Designing a minibinder for the Enterococcus PTS glucitol/sorbitol transporter subunit IIA

Target sequence: MIEAKIIEIGNAAYQPEDNMLILFGPKATAGLKPYAIIQEIPDRYGISLKEGDSLVLGEQTYTIEHVGRLAAKNLQEIAHTVLLFAPVPGEVNIPNGIYLFPYALPQLKAGDQIIYPGGVNHGA

Starting minibinder: SKLEEIFKELIKQIRDFLKEEVGASDEDIEKVEEEIKEVFEKIKGLSVKQIIVKIISVLSEPADSKGLGGFLLELLLAVSEELEELFKALQ

Co-folded model of the target and the binder:
């Protein structure tokens, strides 16, 4: 498993109607940070994602229902992804996204942990 | 309008970066420009977060073909002022 730490949560990161969270690494630009959750992932290149894997956000565990084809690479390269707390649509068009169940936003704060699937000992 | 001017400058900066720093083909550049223009045409129906996700998704395609992490962050940095102006104009 690969551990991340939430460093900062933008003041517009939570929007009442959109059921998504945008994650970025600490090098995110000033224009993006208000809309994002900033995370640090020291071993980010160990992340691997597949349907059925668990993702832990703070104290809540989610199941991955769909992985966009760029999601793992964006996480590994720049700590970026989009978390979607909604059913997978019939026509998926968010290649950098991860669809999660249950369909409810977690309550996150700076200092909280995110646990991604993967790791050297898990054969990612 | 001001929003149109911001999008034109954003598209110009994206085009210049893809051509000069990434070495993307004219075909790939035109595809990115068309997709960004499509975002602009639908912008009134989208939240700022939805716009962010769509722009980054469009920009990820050329970076993926050329080594994603080496160019996506640099591209976002190169257009950071235009993105900031865009998000302010949408508020």
């Amino acid at each position: 498993m690969i551990e991340a730490k939430i460093i900062e949560i933008g003041n517009a990161a939570y929007q009442p109607e959109d059921n998504m969270l945008i994650l970025f690494g600490p090098k995110a630009t000033a224009g993006l940070k208000p809309y994002a959750i900033i995370q640090e992932i020291p071993d980010r290149y160990g992340i691997s994602l597949k349907e059925g894997d668990s993702l832990v956000l703070g104290e809540q565990t989610y199941t991955i229902e769909h992985v966009g084809r760029l999601a793992a690479k964006n996480l590994q390269e720049i700590a970026h992804t989009v978390l979607l707390f909604a059913p997978v649509p019939g026509e998926v068009n968010i290649p950098n996204g991860i669809y999660l169940f249950p369909y409810a936003l977690p309550q996150l704060k700076a200092g909280d942990q995110i646990i991604y699937p993967g790791g050297v000992n898990h054969g990612a | 309008s001001k929003l149109e001017e911001i999008f034109k400058e954003l598209i110009k900066q994206i085009r210049d970066f893809l051509k000069e720093e990434v070495g993307a083909s004219d075909e790939d550049i035109e595809k990115v420009e068309e997709e960004i223009k499509e975002v602009f045409e639908k912008i009134k129906g989208l939240s700022v977060k939805q716009i962010i996700v769509k722009i980054i998704s469009v920009l990820s395609e050329p970076a993926d073909s050329k080594g994603l992490g080496g160019f996506l962050l640099e591209l976002l940095l190169a257009v950071s002022e235009e993105l900031e102006e865009l998000f302010k104009a949408l508020q």

Every structure and binding outcome here is a computed prediction, and none was measured.

1. Is the K49A+L68G+L73Y+E84Y variant expected to keep, gain or lose binding to the target? It is likely to keep it. In the binder's third helix, Ala49 gives up lysine's salt bridge to target Asp18 and its hydrogen bonds to the Ala13 and Met20 backbones, while loop residue Gly68 only grazes target Lys73. In the fourth helix, Tyr73 adds a hydrogen bond to the target's Lys27 backbone, and Tyr84 rests on target Gly31 as glutamate did. Gains may offset losses. The starting design remains the parent, the best so far, on which the next step is built.

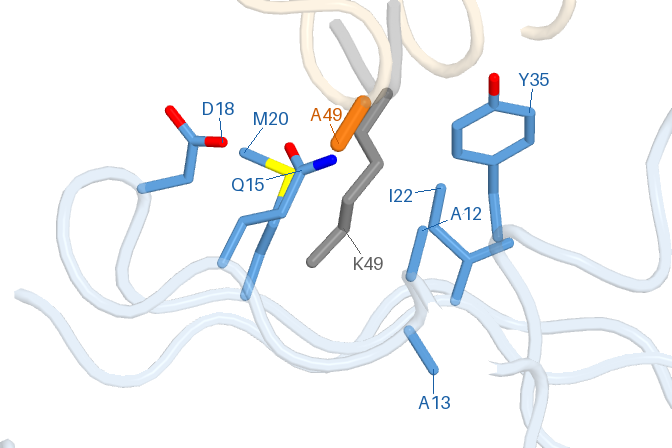
K49A beside target Ala13, Asp18 and Met20, with the old side chain gray, the new one orange and the target's residues blue. In every panel, a dashed line is a polar contact in that particular model; the discussion ignores those that don't recur across predictions.

2. Does I56T+P62V+G70P+L77Y weaken or strengthen predicted binding? It strengthens it. Binder Thr56 trades isoleucine's nonpolar contact with target Phe24 and His80 for a hydrogen bond to Asn96, which binder Ser57 now also bonds to. Tyr77, in the binder's fourth helix, stays against target Thr29 and reaches the Lys27 backbone with a hydrogen bond. Val62 and Pro70 have no lasting contact with the target. The new polar bonds plausibly help, though no mutation can be credited alone. All four carry forward in the new parent.

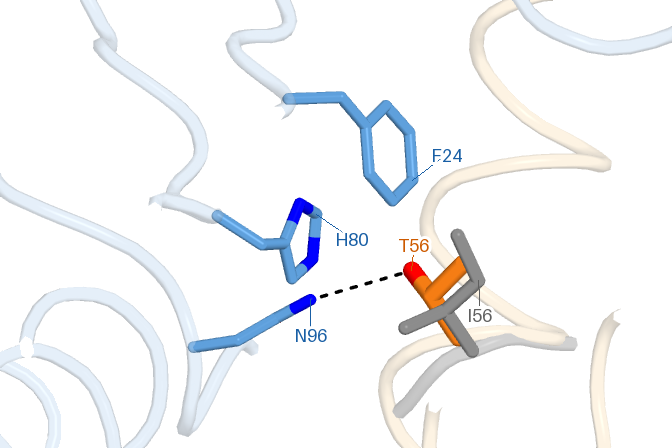
I56T with target Phe24, His80 and Asn96.

3. Is Q50S+S60Y+L76R+S80P predicted to be a weaker or stronger partner for the target? Much weaker, it appears. Binder Arg76 abandons the hydrophobic patch of target Phe24 and Leu32 that leucine covered, and Ser50 all but loses target Met20. Tyr60 bonds to target His80 in place of Asn74, and the binder's Thr56 and Ser57 let go of Asn96. Pro80 shifts from target Thr29 to Gly31 and Leu32, and proline may also distort the binder's fourth helix. With several likely liabilities together, the parent stays.

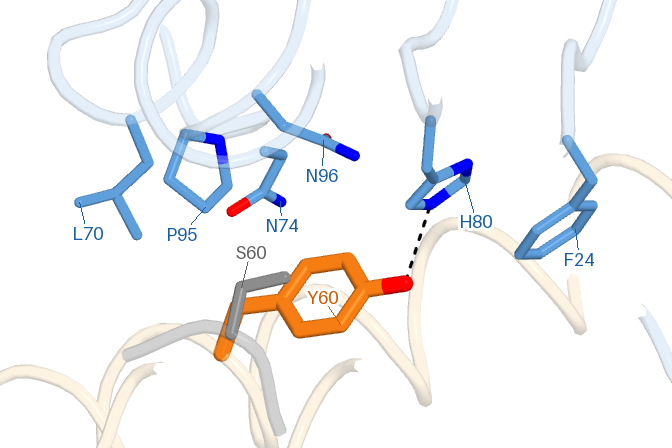
S60Y among target Asn74, His80 and Asn96.

4. Is modelled binding impaired by K49I+S60E? No, it is preserved. Binder Ile49 cannot make lysine's polar bonds but still lies against target Gln15, Asp18, Met20, Ile22 and Tyr35, suggesting that this site can do without a positive charge. Glu60 exchanges serine's bond to target Asn74 for bonds to His80 and Asn96, while the binder's Thr56 and Ser57 lose theirs to Asn96. It looks like an even trade, and the parent is unchanged.

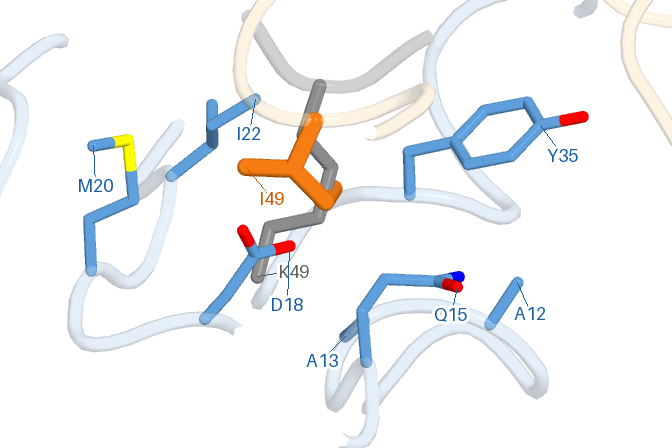
K49I with target Gln15, Asp18, Met20, Ile22 and Tyr35.

5. How does T56S+G67D rate in the predictions: helpful, harmful or neutral? Harmful. Binder Ser56 keeps the hydrogen bond to target Asn96 and adds one to His80, and Asp67, in a binder loop, forms a salt bridge with target Lys73. Elsewhere, the binder's Ser57 loses target Asn96 and its Gln50 loses Met20. The contacts give no clear reason for the decline, although replacing a flexible glycine could strain the loop. Neither mutation is kept.

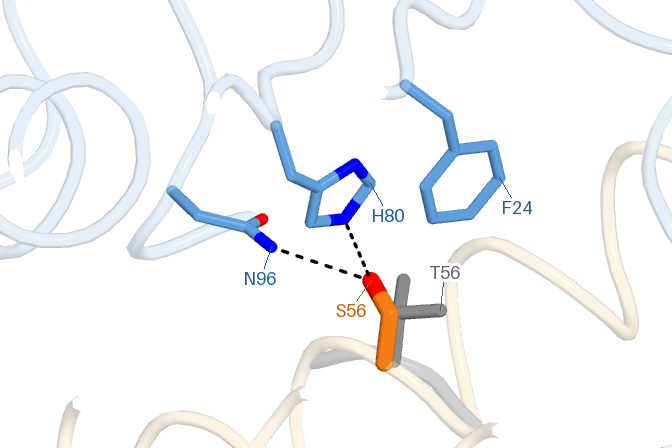
T56S near target Phe24, His80 and Asn96.

6. Should we expect K49F+L76Q to keep, gain or lose binding? It is likely to lose a great deal. Binder Phe49 touches the same target residues as lysine, without the salt bridge or backbone bonds. Isoleucine lacked those too and was tolerated, so the ring's bulk is a likelier problem. Gln76 still meets target Phe24 and Leu32, but sets a polar amide against hydrophobic side chains. Either could be costly, and the parent stands.

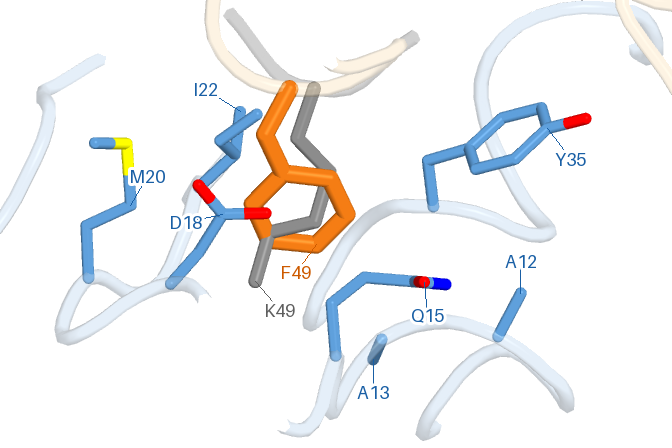
K49F against target Ala13, Asp18, Met20 and Tyr35.

7. Does V48F+E61Q strengthen or weaken binding in the model? It weakens it sharply. Gln61, in the binder's third helix, has glutamate's shape without its charge. It loses the salt bridge to target Arg69 and the contact with Leu70, retaining only Pro95. Binder Phe48 leans on target Tyr35 as valine did, finding no new partner for its larger ring. Binder Tyr77 also loses its bond to the target's Lys27 backbone. The missing charge pair is a plausible cause, and the variant is dropped.

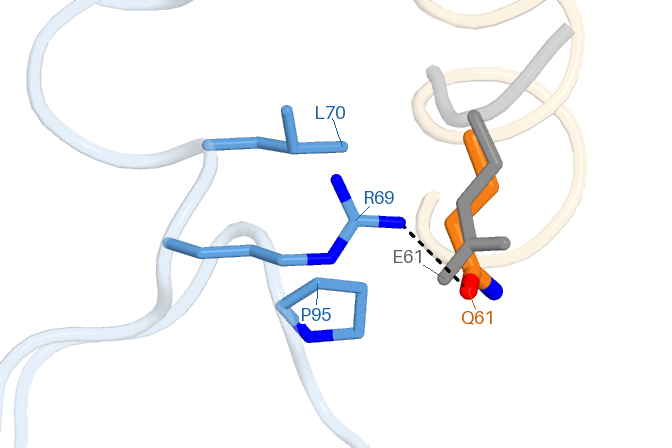
E61Q beside target Arg69, Leu70 and Pro95.

8. Is S60A+F87Y a weaker or stronger partner, as computed? Far weaker, it appears. Binder Ala60 has no hydroxyl to bond with target Asn74. Near the end of the binder's fourth helix, Tyr87 holds on to target Tyr35 but leaves Gly31 and Leu32, which phenylalanine covered. Removing a hydroxyl from a polar site and adding one at a largely nonpolar site could each do damage. The parent keeps Ser60 and Phe87.

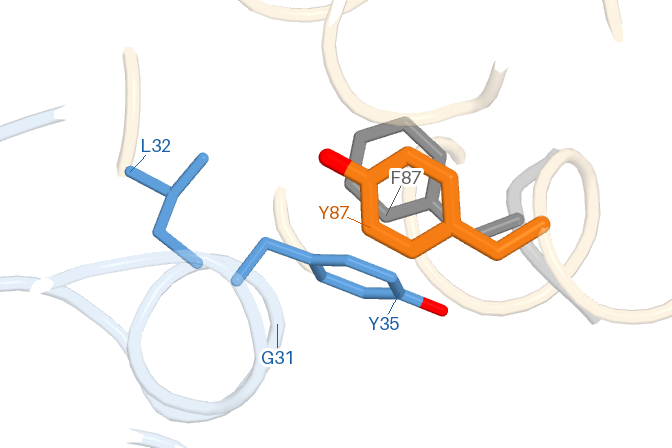
F87Y with target Gly31, Leu32 and Tyr35.

9. Is predicted binding impaired by I52Y+G69Y? Yes, it is. Tyr52, in the binder's third helix, keeps target Ile22 and Leu32 and swaps Tyr35 for Phe24. In the binder's loop, Tyr69 spreads over target Lys73, Asn74 and Glu77 and hydrogen bonds to Asn74. However, the binder's Gln50 and Val53 come away from target Met20, and its Leu76 from Leu32. The large rings may disturb the surrounding fit, so both are left behind.

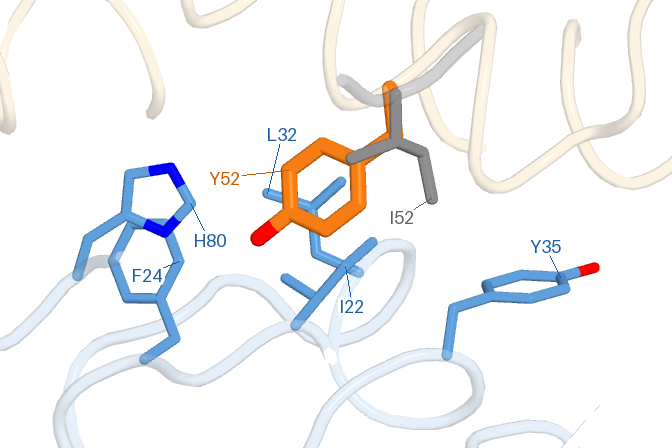
I52Y among target Ile22, Phe24, Leu32 and Tyr35.

10. Is K49F+G69N predicted to help, hurt or be neutral? It hurts. Binder Phe49 again replaces lysine's polar bonds with a bulky ring, and binder Gln50 again slips off target Met20. Asn69 gains a contact with target Lys73 where glycine only brushed Glu77. Both Phe49 and the loss of binder Gly69 have now appeared in two unfavorable steps, though neither has been tested alone. The parent is retained.

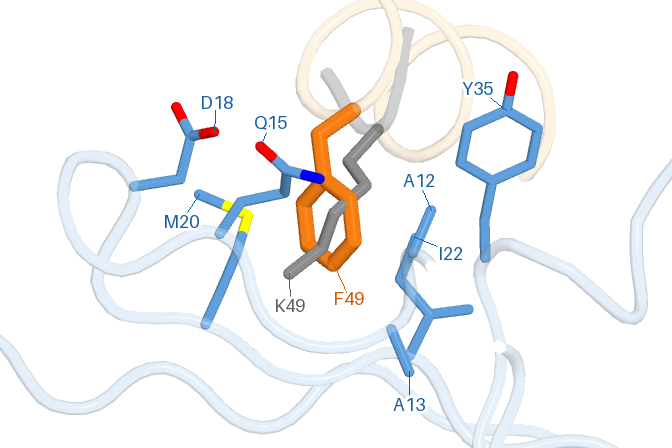
K49F near target Gln15, Asp18, Met20 and Ile22.

11. Is V53I+L72I likely to keep, gain or lose binding? The prediction is a loss. Binder Ile53 meets the same hydrophobic cluster as valine, namely target Met20, Ile22, Val82 and Ile94, and Ile72 stays on target Ile78. The losses lie elsewhere, as the binder's Gln50, Leu73 and Phe87 leave target Met20, Lys27 and Gly31, respectively. Even conservative changes of shape may shift how the helices sit. Neither is adopted.

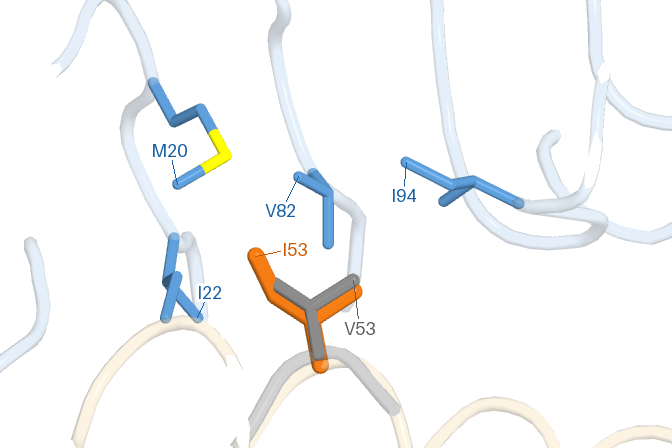
V53I with target Met20, Ile22, Val82 and Ile94.

12. Does V53A+E61L weaken or strengthen the predicted interaction? It weakens it. Binder Ala53 still reaches target Met20 and Val82 but falls short of Ile22 and Ile94. Leu61 preserves the contacts with target Leu70 and Pro95, yet cannot form the salt bridge to Arg69. Taken with the previous step, this suggests that valine is a good size for position 53, though the lost charge could also explain the result. The parent holds.

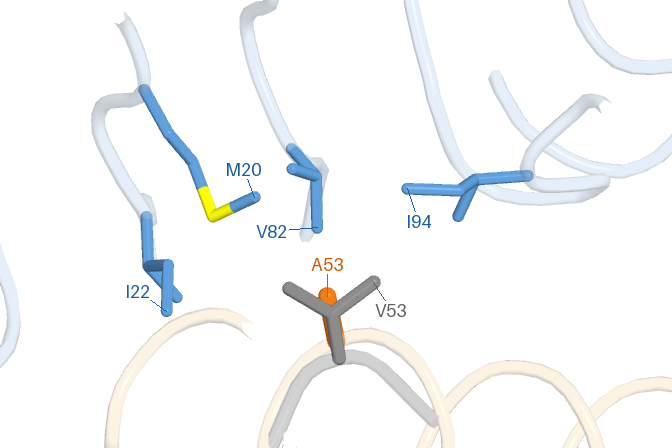
V53A facing target Met20, Ile22, Val82 and Ile94.

13. Does the model make E61M+D64E a weaker or stronger partner? Apparently neither. Binder Met61 touches target Pro95 and gives up Arg69 and Leu70. One helical turn along, Glu64 takes over the salt bridge to Arg69, releasing target Lys73, with which aspartate paired. Set beside steps 7 and 12, this suggests that Arg69 needs an acidic partner, which either position can supply. With no net gain, the parent stays.

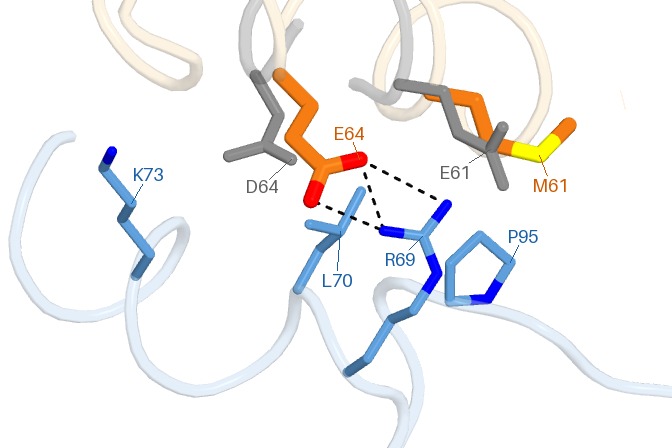
E61M+D64E with target Arg69, Leu70, Lys73 and Pro95.

14. Does S47R+K49R impair modelled binding? Yes, it does. Binder Arg49 reproduces lysine's salt bridge to target Asp18 and its bonds to the Ala13 and Met20 backbones. Arg47, in the loop before the binder's third helix, touches target Glu17 without forming a salt bridge. Binder Gln50 and Phe87 lose target Met20 and Gly31, respectively. The cause is unclear, but preserving the polar bonds at position 49 is evidently not enough. The pair is set aside.

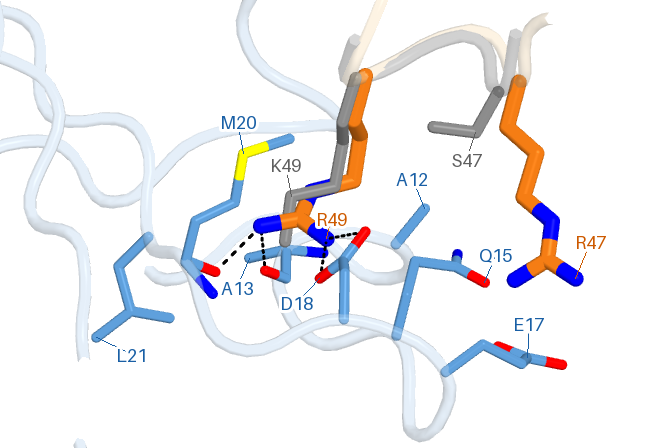
S47R+K49R near target Ala13, Glu17, Asp18 and Met20.

15. What is the computed verdict on Q50Y+L72I: helps, hurts or neutral? It hurts badly. Binder Tyr50 lies on target Met20 and Ile72 on target Ile78, just as their predecessors did, while binder Phe87 loses target Leu32. So small a change in contacts does not explain so large a drop. Ile72 also featured in step 11, and its branching close to the backbone may suit the helix less well than leucine. The parent is unchanged.

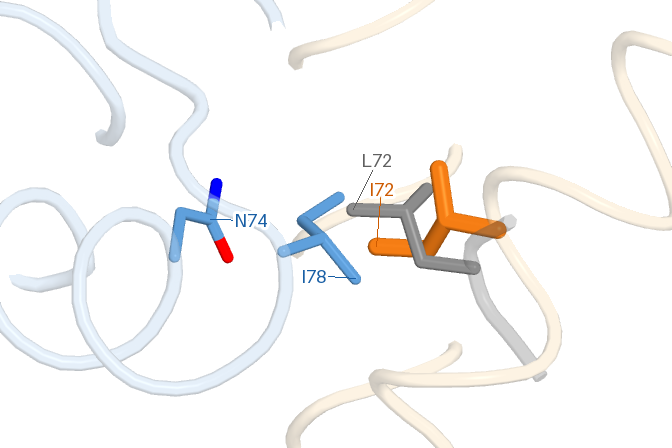
L72I beside target Asn74 and Ile78.

16. Would K49N+T56M be expected to keep, gain or lose binding? It is likely to keep it. Binder Asn49 retains only target Ile22 from lysine's broad footprint. Met56 gives up the hydrogen bond to target Asn96 and settles against Phe24 and His80, as the original isoleucine did. That nonpolar contact may compensate, or lysine's bonds may simply be worth little. The parent keeps its place.

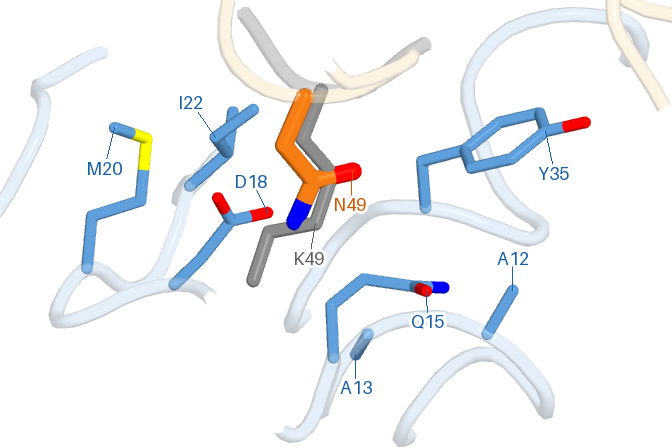
K49N with target Asp18, Met20, Ile22 and Tyr35.

17. Is predicted binding weakened or strengthened by Q50E+I52L+E61A+L76F? It is greatly weakened. Binder Ala61 leaves target Arg69 without its salt bridge, and Glu50 hardly reaches target Met20. Leu52 and Phe76 keep their hydrophobic partners but present different shapes, and binder Phe87 comes off target Gly31 and Leu32. Blame cannot be divided, but the result fits the earlier setbacks on changing positions 50, 52 and 76. None of these mutations carries forward.

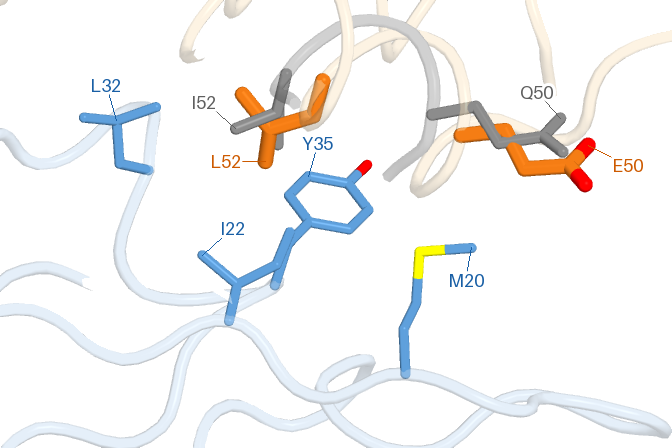
Q50E+I52L among target Met20, Ile22, Leu32 and Tyr35.

18. Is I36L+K66Q a weaker or stronger partner in the predictions? Stronger, it appears. Position 36 lies in the binder's second helix and position 66 at the end of its third, and neither has a stable contact with the target before or after. Binder Phe87 even loses target Leu32. The contacts do not account for the gain, which might come from the binder's own fold. This variant becomes the parent.

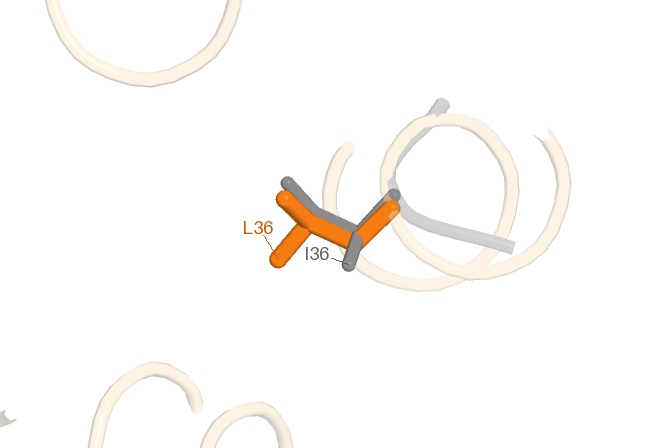
I36L, with no target residue close enough to be drawn.

19. Is computed binding impaired by Q13K+K49L? Not at all; it is enhanced. Binder Leu49 forgoes lysine's polar bonds but nestles against target Gln15, Asp18, Met20, Ile22 and Tyr35. Binder Ser47 now hydrogen bonds to Asp18, and binder Phe87 regains target Leu32, though Val53 leaves target Met20. Leucine may suit this partly hydrophobic site while serine satisfies the acid. Lys13, in the binder's first helix, stays clear of the target but could contribute indirectly. Both mutations are kept.

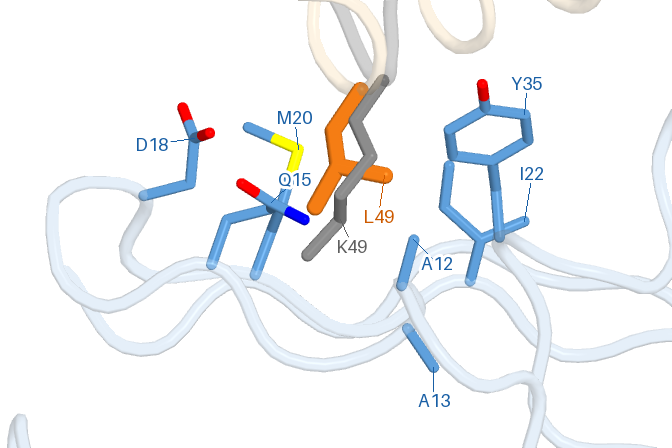
K49L against target Gln15, Asp18, Met20, Ile22 and Tyr35.

The best design overall comes from step 19 and carries Q13K+I36L+K49L+I56T+P62V+K66Q+G70P+L77Y. It is predicted to bind far better than the starting design, and its interface is modelled with confidence.

Final minibinder: SKLEEIFKELIKKIRDFLKEEVGASDEDIEKVEEELKEVFEKIKGLSVLQIIVKITSVLSEVADSQGLGPFLLELLYAVSEELEELFKALQ

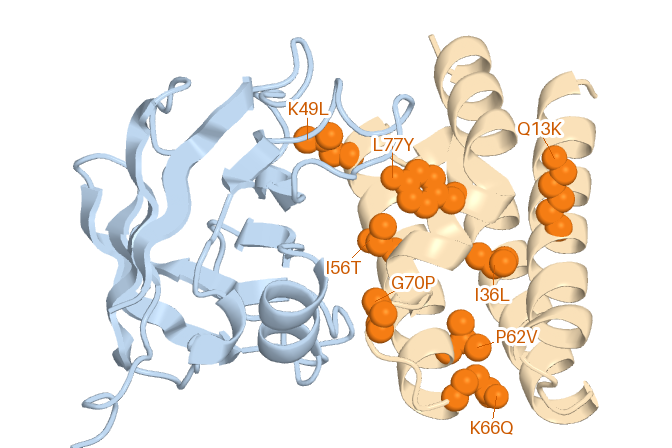
The whole final complex, with the target pale blue, the binder pale orange and the side chains that differ from the start shown as orange spheres.

What does this target want from a binder? The predictions favor closely fitted hydrophobic side chains on the third and fourth helices, though mutations always came in groups, so each preference is an inference. The binder's Val48, Leu49, Ile52 and Val53 cover the target surface around Met20, Ile22, Leu32, Tyr35 and Val82. Its Leu72 and Leu73 meet target Ile78, Leu76 covers Phe24 and Leu32, and Phe87 spans Gly31, Leu32 and Tyr35. Position 49 tolerates several side chains and needs no charge.

Around that core, the predictions favor hydroxyl groups: binder Ser47 for target Asp18, Thr56 and Ser57 for Asn96, Ser60 for Asn74, and Tyr77 for the Lys27 backbone. They also favor acids at binder positions 61 and 64, facing target Arg69 and Lys73.

The changes to avoid, as predicted, are leaving target Arg69 without an acidic partner, putting aromatic rings at binder positions 48, 49 or 52, resizing Val53, and replacing Gln50, Gly69, Leu72, Leu76 or Phe87. Added contacts do not reliably improve predicted binding, and positions away from the interface can matter too.